User: A tryptophan sits among a cluster of other aromatic residues in this site on a bacterial peptidyl-prolyl cis-trans isomerase, and the binder is a nanobody.
Target sequence: MKYTVLKEGIGTDIKAGDQASVHYIGWLKDNGNLFDSSRQRGNPFVFPVGAGRVIRGWDIGVDMMKVGGHWIFILPPELAYGQRGAGGDIPPGATLVFDVEVLGIQ
Starting nanobody: QVQLQESGGGLVQAGGSLRLSCAASERTLDNYTVGWFRQGPGKEREFAAAINGSGGRTYYADSVKGRFTISRDNDKNTVYLQMNSLKPDDTAVYYCAAAYSFAGIIYRRVEEYEYWGQGTQVTVSS

Backbone model:
Amino acid sequence: MKYTVLKEGIGTDIKAGDQASVHYIGWLKDNGNLFDSSRQRGNPFVFPVGAGRVIRGWDIGVDMMKVGGHWIFILPPELAYGQRGAGGDIPPGATLVFDVEVLGIQ
Amino acid sequence: QVQLQESGGGLVQAGGSLRLSCAASERTLDNYTVGWFRQGPGKEREFAAAINGSGGRTYYADSVKGRFTISRDNDKNTVYLQMNSLKPDDTAVYYCAAAYSFAGIIYRRVEEYEYWGQGTQVTVSS
């Protein structure tokens, strides 16, 4: 996967088992179509890092961040939903882009 | 551990209505997509409807769209399937299932759901 650091953050390092609180925006790389945004919903997303509750690219990527960090991830299909895709939003073989900001650990 | 219990099944005349409930114990459904699947006589289990963990997005199979409505009540930790204009072809065992929500995606395949209820029978007579 590829990533760009917009803001490194100065808070606690994220580690496996943390309940990370994030804001994110996700879109398809090929056409820019947005498939989700926690910012549009107005509520942060909270998940256990490294627990397989999110796609593989998120468990790897968020584990590298610090609280206050703001990164963009480009996730190839093998770190996302593969050739099967998901739902009506993620086509087969899709590369996903995520803008992720870690707000805290709960 | 998420334990799911369906209720509300039964016998109903064609054109009638039923409301199914899927209640969770031990853990809240707040961060789970909940789906309803059904299995008719001699058929494979098929997707009917789902609602994402934030409760904003729903998705329906073409065969039930316009007749079924899925909703959730997070205070009661329960998901409902309102079934209207029932037809004999709707006769099936109905299962609720849950999968951890990620990125607002509505899962539609059986293998994508981690937790399953035991099912409730719905029988629609002519």
How do they meet?

Advisor: That tryptophan is the target's Trp58, which the nanobody's Phe102 reaches from CDR3. Nearby, the nanobody's Glu111, Glu114 and Arg57 form salt bridges with the target's Arg84, Arg53 and Asp89, respectively. Numbering runs sequentially along each chain, without an antibody scheme. Every structure and outcome here is a computer prediction, and none is a measurement.

User: Call the best design so far the template. What do the CDR3 replacements Tyr100→His, Arg108→Gln and Arg109→Glu do to it?

Advisor: They are expected to hurt. In the template, these residues hydrogen-bond to the target's backbone at Val46, Gly87 and Arg84, respectively. The candidate has no reliable placement, so the cost cannot be traced to any one replacement.

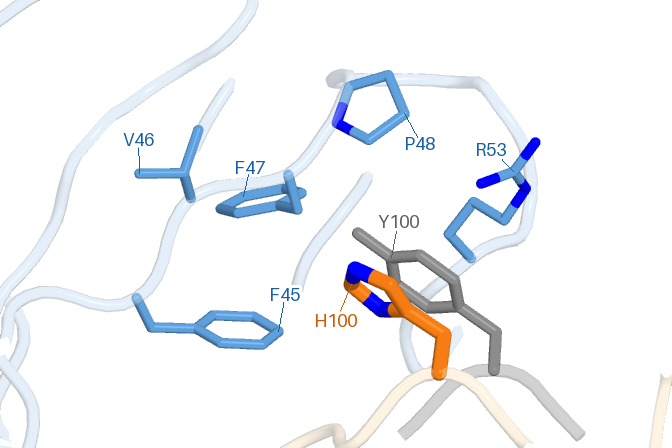
Tyr100→His, with the old side chain gray, the new one orange, and target residues including Val46 and Arg53 blue. In every panel, a dashed line is a polar contact in that particular model; the text follows the consensus of the predictions, so the two can differ.

User: What about Gly56→Asp in CDR2, with Tyr100→Phe and Ala103→Gln in CDR3?

Advisor: Predicted binding is much stronger, and this candidate becomes the template. Phe100 gives up tyrosine's hydrogen bond but lies against the target's Phe45 and Phe47 as well as Arg53, a plausible fit for a plain aromatic ring. The nanobody's Asn31 now bonds to the target's Val46 backbone instead.

Where Ala103 made only glancing contacts, Gln103 hydrogen-bonds to the target's Arg41 and, through its backbone, to Tyr24. Asp56 brings a negative charge near Arg41, though it only grazes it. The credit belongs to the set.

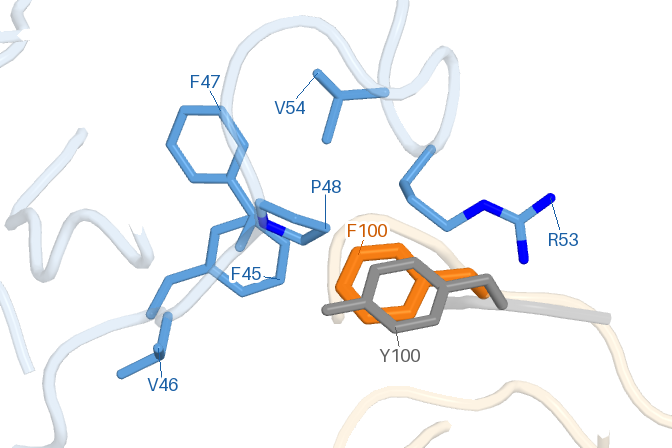
Tyr100→Phe beside the target's Phe45, Phe47 and Arg53.

User: And Phe102→Tyr in CDR3?

Advisor: This is expected to be a far weaker binder. Phe102 nestles among the target's Tyr24, Phe45, Val54, Ile55, Trp58, Tyr81 and Phe98, whereas the tyrosine version finds no convincing pose. The largely hydrophobic pocket probably lacks room or a partner for the added hydroxyl.

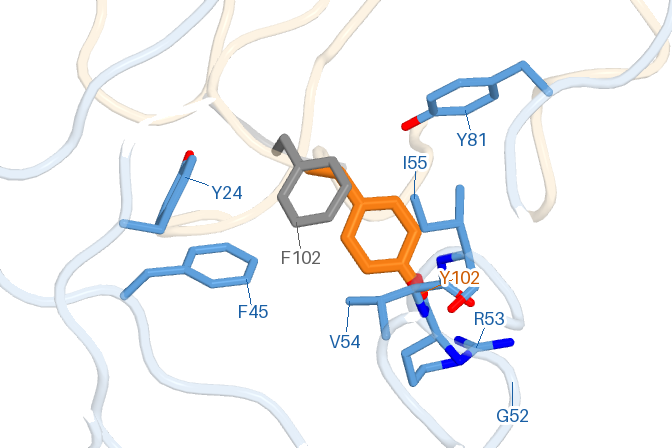
Phe102→Tyr laid onto the template's pose, near the target's Tyr24, Val54, Ile55 and Tyr81.

User: How does Phe102→Leu fare?

Advisor: It is expected to help, and is carried into the template. Leucine keeps contact with the target's Tyr24, Phe45, Trp58 and Phe98, while letting go of Val54, Ile55 and Tyr81. Elsewhere, the nanobody's Phe100 picks up the target's Val54, Tyr107 meets its Tyr81, and Ser54 hydrogen-bonds to its Arg41. A smaller hydrophobic anchor may let the surrounding loops settle better.

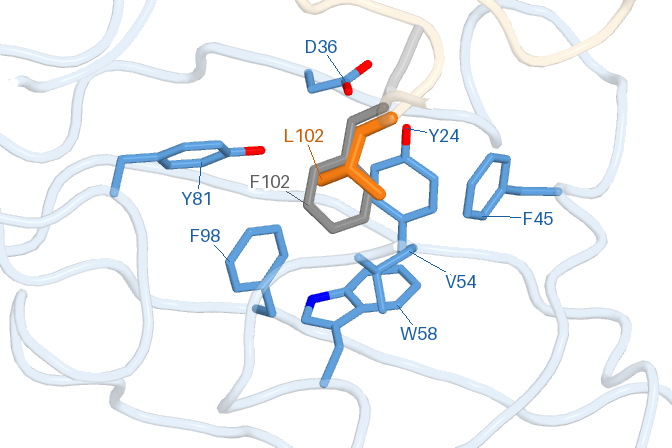
Phe102→Leu among the target's Tyr24, Phe45, Trp58 and Phe98.

User: What happens with Leu29→Phe in CDR1?

Advisor: Predicted binding weakens. Neither side chain has a lasting contact with the target, yet the target's Arg41 loses its hydrogen bond to Ser54 and the salt bridge that Asp56 makes in the template. The bulkier ring may shift the loops indirectly.

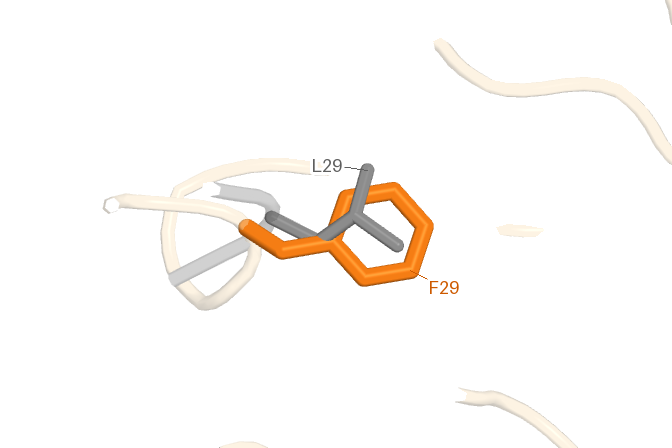
Leu29→Phe, with no target residue close enough to draw.

User: Suppose Ser54→Glu in CDR2 comes with Gln103→Asn and Arg108→Tyr.

Advisor: The combination is expected to hurt badly, and yields no dependable pose. In the template, Gln103 rests against the target's Ser38, Arg41 and Phe45 and bonds to its backbone at Asn43 and Pro44. Asparagine may be too short for that, but Ser54's bond to the target's Arg41 and Arg108's contact with its Gly87 are also at stake.

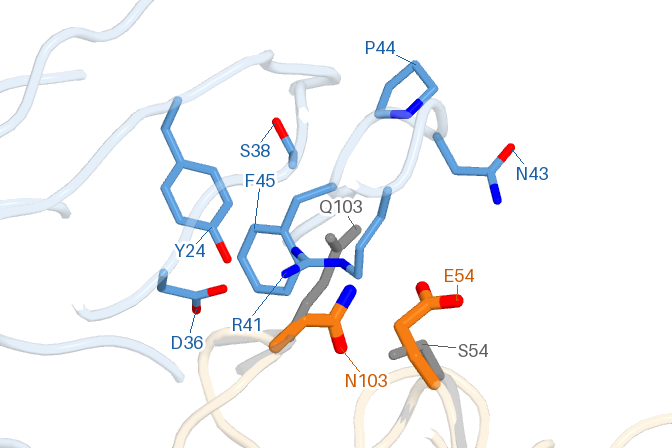
Gln103→Asn and Ser54→Glu near the target's Ser38, Arg41, Asn43 and Pro44.

User: What of Leu102→Phe, Gln103→Gly and Tyr107→Phe, all in CDR3?

Advisor: They give what is expected to be a weaker binder. Phe102 regains its broad pocket contacts, but Gly103, having no side chain, keeps only the backbone bond to the target's Tyr24. Phe107 merely brushes the target's Tyr81 and Ala86, where tyrosine sat snugly. A fuller pocket does not appear to offset the losses around it.

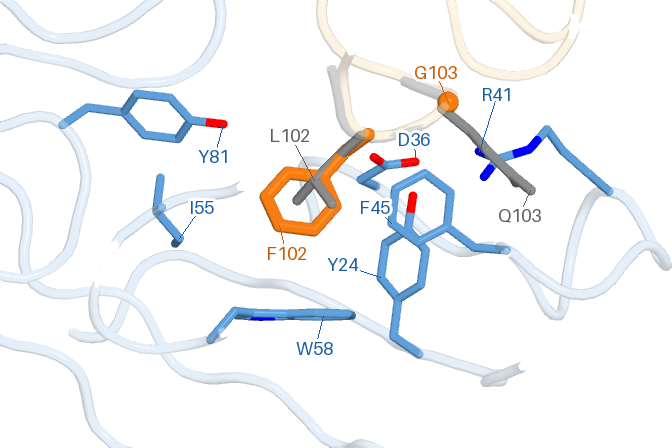
Leu102→Phe and Gln103→Gly with the target's Tyr24, Arg41, Phe45 and Trp58.

User: And Phe100→Leu, Ile106→Asn and Tyr107→Phe?

Advisor: Predicted binding is far weaker, with no trustworthy pose. Phe100 normally covers the target's Phe45, Phe47, Arg53 and Val54, a patch that leucine may fill poorly. Ile106 only skims the target's Gly87, but it and Tyr107 change too, so the cause stays open.

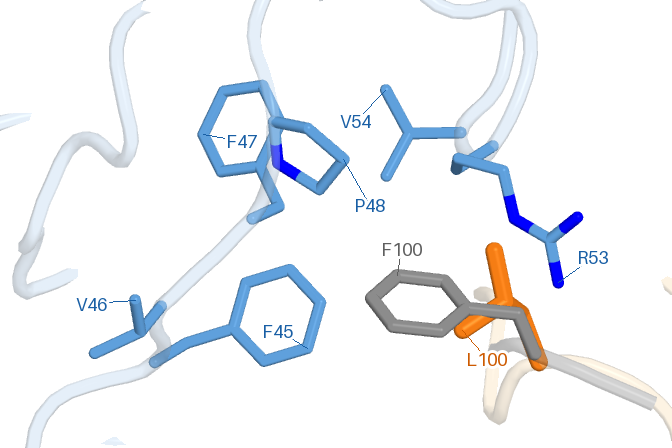
Phe100→Leu laid onto the template's pose, beside the target's Phe45, Phe47, Arg53 and Val54.

User: How about Tyr32→Asn in CDR1, with Asp56→Tyr and Leu102→Asp?

Advisor: These are expected to hurt severely, and the complex cannot be placed with confidence. Burying aspartate's charge among the target's aromatic rings is a likely cost. The candidate also removes the acid that pairs with the target's Arg41 and the ring that lightly touches its Arg53, so the effects cannot be separated.

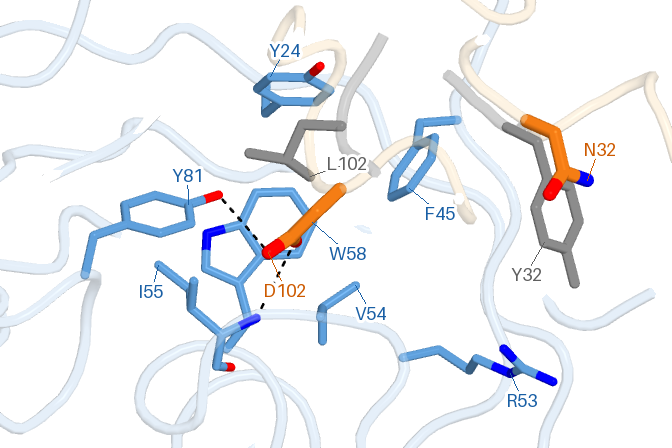
Leu102→Asp and Tyr32→Asn with the target's Tyr24, Phe45, Arg53 and Trp58.

User: What does Tyr107→Thr do alone?

Advisor: Predicted binding drops sharply. Tyrosine leans on the target's Tyr81 and Ala86, while threonine, probably too short, holds no steady contact. Ser54 and Asp56 also lose their bonds to the target's Arg41, and Phe100 leaves its Val54, suggesting that Tyr107 steadies the wider interface.

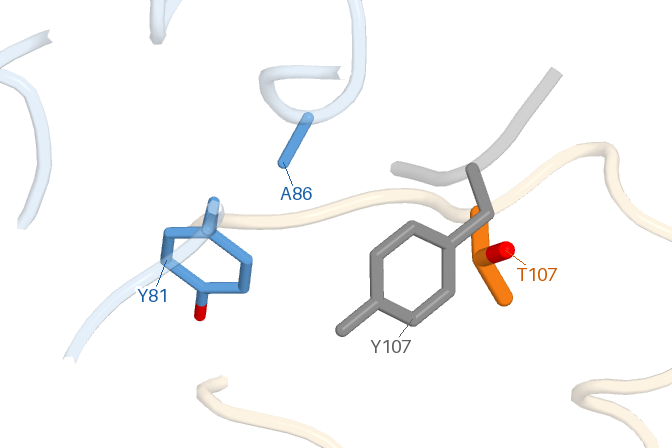
Tyr107→Thr next to the target's Tyr81 and Ala86.

User: Take Tyr32→Ile, Arg57→Tyr and Arg109→Lys together.

Advisor: A weaker binder is expected. In CDR2, neutral Tyr57 cannot keep arginine's salt bridge to the target's Asp89. Lys109 retains the charge but loses both the packing and the backbone bond at the target's Arg84, and Ile32 has no stable contact. Any of these losses could contribute.

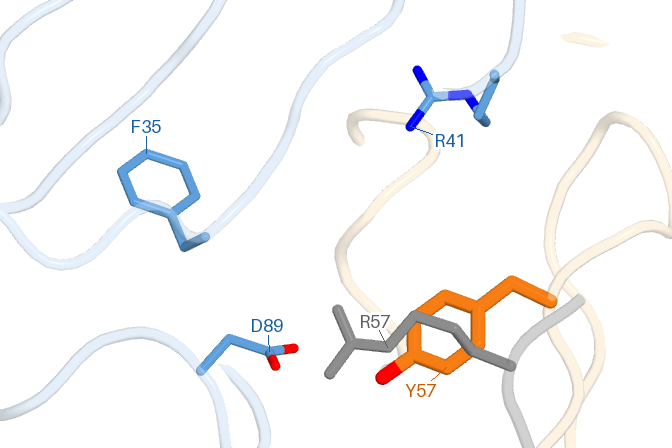
Arg57→Tyr near the target's Phe35, Arg41 and Asp89.

User: What about Asp56→Glu?

Advisor: It is expected to hurt. The charge is the same, but glutamate only grazes the target's Arg41, where aspartate forms a salt bridge. Gln103 also loses its contacts with the target's Ser38 and Asn43. The extra methylene seems to put the carboxylate out of position.

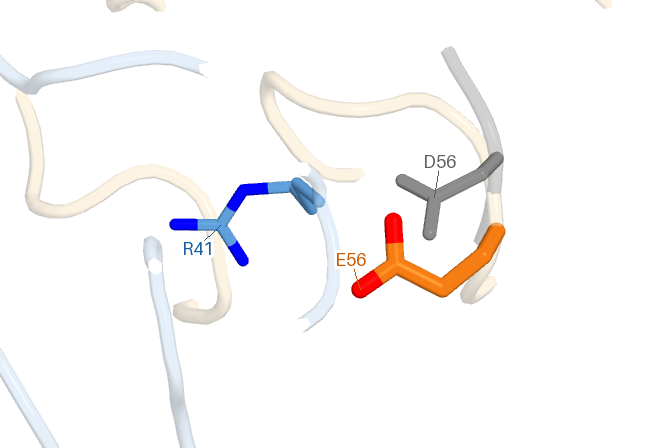
Asp56→Glu beside the target's Arg41.

User: And Tyr107→Leu?

Advisor: Predicted binding is weaker. Leucine still meets the target's Tyr81 but misses Ala86. The nanobody gains contacts around the target's Gly87 and Gly88, yet loses the Ser54 and Asp56 bonds to its Arg41. Hydrophobic bulk apparently does only part of tyrosine's job.

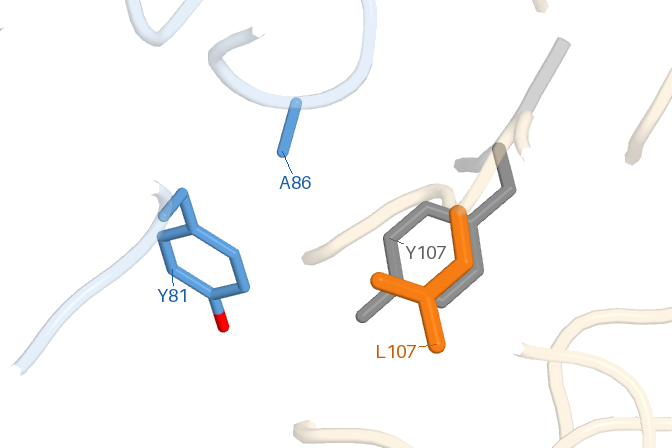
Tyr107→Leu with the target's Tyr81 and Ala86.

User: What comes of Tyr107→Arg?

Advisor: That is expected to hurt considerably. Arginine makes only faint contact with the target's Tyr81 and Arg53, and the same bonds to Arg41 disappear. A flexible, positive side chain near Arg53 is probably a poor substitute for a flat ring.

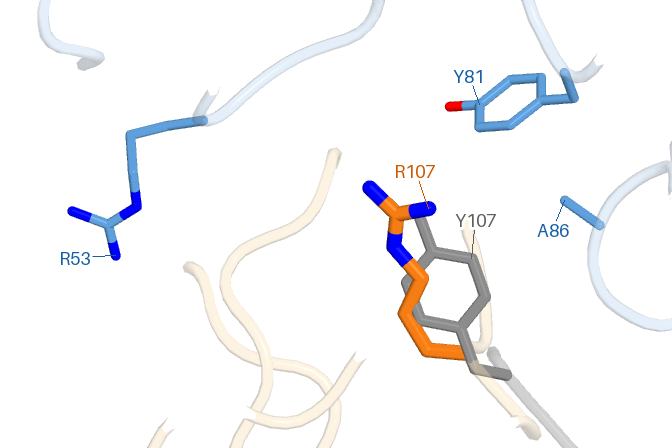
Tyr107→Arg near the target's Arg53, Tyr81 and Ala86.

User: How does Ser54→Ala compare?

Advisor: This candidate is expected to be a stronger binder, and becomes the template. Serine's hydrogen bond to the target's Arg41 gives way to a methyl group resting against that side chain, while the nanobody's Tyr115 loses a bond to the target's Arg53. With Asp56 already pairing with Arg41's charge, a small nonpolar neighbor may suit it better than a hydroxyl.

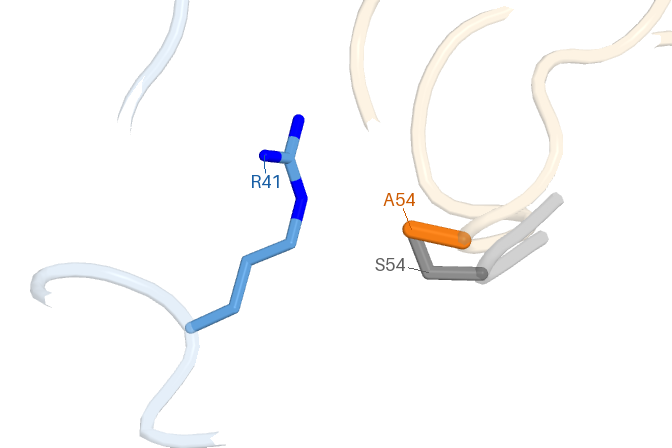
Ser54→Ala beside the target's Arg41.

User: What about Leu102→Ala, Tyr107→Phe and Glu114→Ala?

Advisor: Predicted binding is much weaker, and no clear pose emerges. Alanine would leave the pocket mostly empty, position 107 loses its hydroxyl, and removing Glu114 eliminates a salt bridge to the target's Arg53. Their separate costs are unknown.

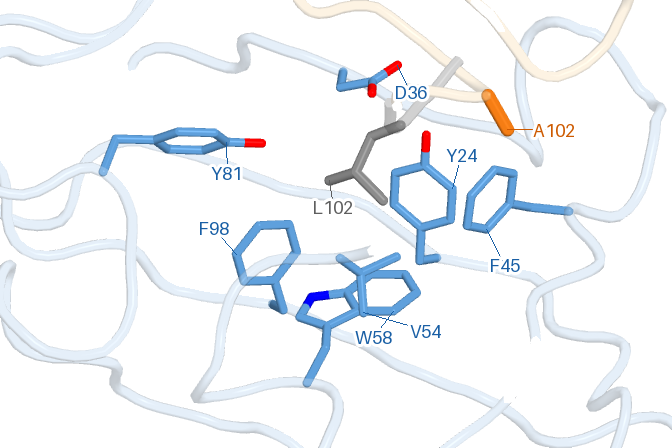
Leu102→Ala laid onto the template's pose, among the target's Tyr24, Phe45, Trp58 and Phe98.

User: And Leu102→His?

Advisor: It is expected to hurt greatly. Leucine's seat against the target's Trp58 and neighboring rings gives way to an uncertain pose. Histidine's polar nitrogens would probably shed water without finding good partners there.

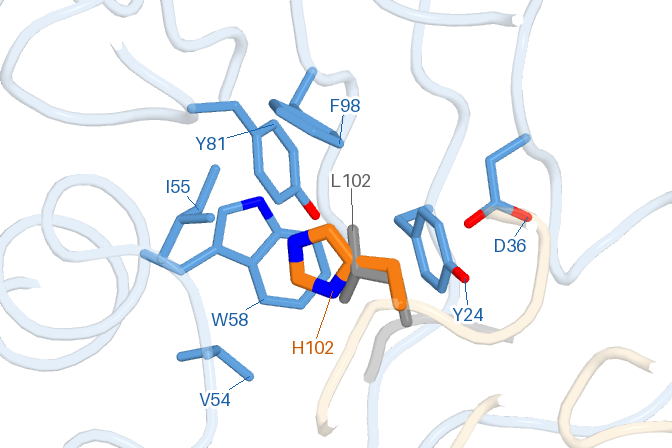
Leu102→His near the target's Tyr24, Trp58 and Phe98.

User: What does Leu102→Ile do?

Advisor: A much weaker binder is expected. Isoleucine still reaches the target's Tyr24, Trp58 and Phe98, but trades Phe45 for Ile55. The nanobody's Gln103 loses the target's Ser38 and Pro44, and Ile105 moves from its Tyr81 to its Ile90. Branching next to the backbone may distort the loop, though these shifts only partly explain so large an effect.

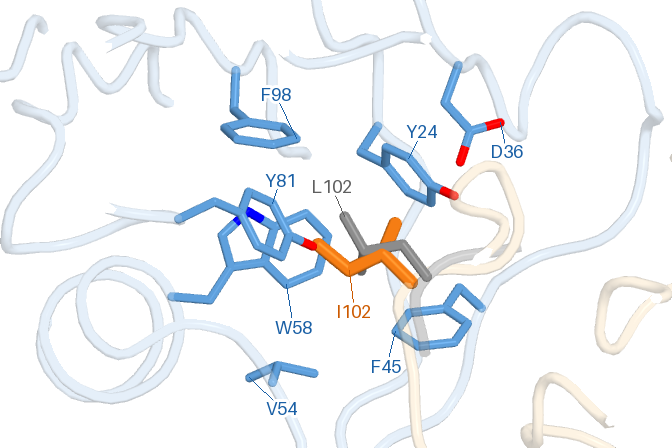
Leu102→Ile among the target's Tyr24, Phe45, Trp58 and Phe98.

User: And Leu102→Ser?

Advisor: Predicted binding falls steeply, and the pose is unresolved. Small, polar serine seems unable to replace leucine's packing against the target's aromatic pocket.

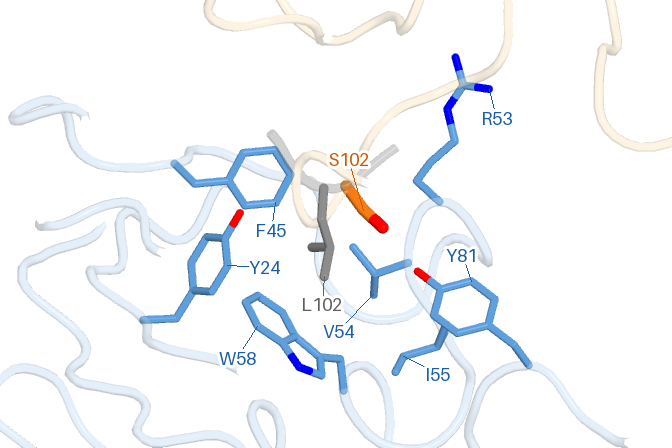
Leu102→Ser near the target's Tyr24, Phe45 and Trp58.

User: Which design comes out best overall?

Advisor: The one carrying Ser54→Ala, Gly56→Asp, Tyr100→Phe, Phe102→Leu and Ala103→Gln. Its predicted binding is far stronger than the starting nanobody's, and its interface is modelled with confidence.
Final sequence: QVQLQESGGGLVQAGGSLRLSCAASERTLDNYTVGWFRQGPGKEREFAAAINGAGDRTYYADSVKGRFTISRDNDKNTVYLQMNSLKPDDTAVYYCAAAFSLQGIIYRRVEEYEYWGQGTQVTVSS

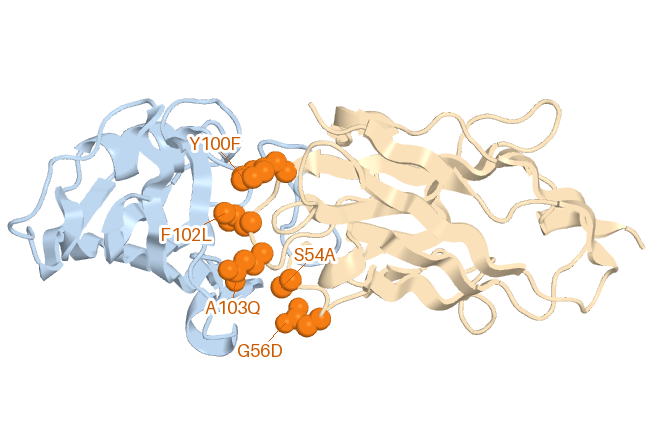
The whole final complex, with the target pale blue, the nanobody pale orange, and side chains that differ from the start as orange spheres.

User: So what does this target want from a binder?

Advisor: The predictions favor a well-fitting hydrophobic anchor at nanobody position 102, in the target's Trp58 pocket. Leucine does best and phenylalanine is tolerated, while isoleucine, tyrosine, histidine and serine fare very poorly. They also favor tyrosine at 107, against the target's Tyr81 and Ala86, over threonine, leucine or arginine.

Around the target's Arg41, they prefer a short acid at 56 and alanine over serine at 54. Gln103's hydrogen bonds there and Phe100's ring on the target's Phe45 and Phe47 look valuable, although neither is tested alone. The same caution applies to keeping the nanobody's Arg57, Arg109 and Glu114, which hold the target's Asp89, Arg84 and Arg53.

The modelled results argue against polarity in the pocket, extra bulk at nanobody position 29, and assuming that similar side chains are interchangeable: leucine to isoleucine at 102 and aspartate to glutamate at 56 are both expected to hurt.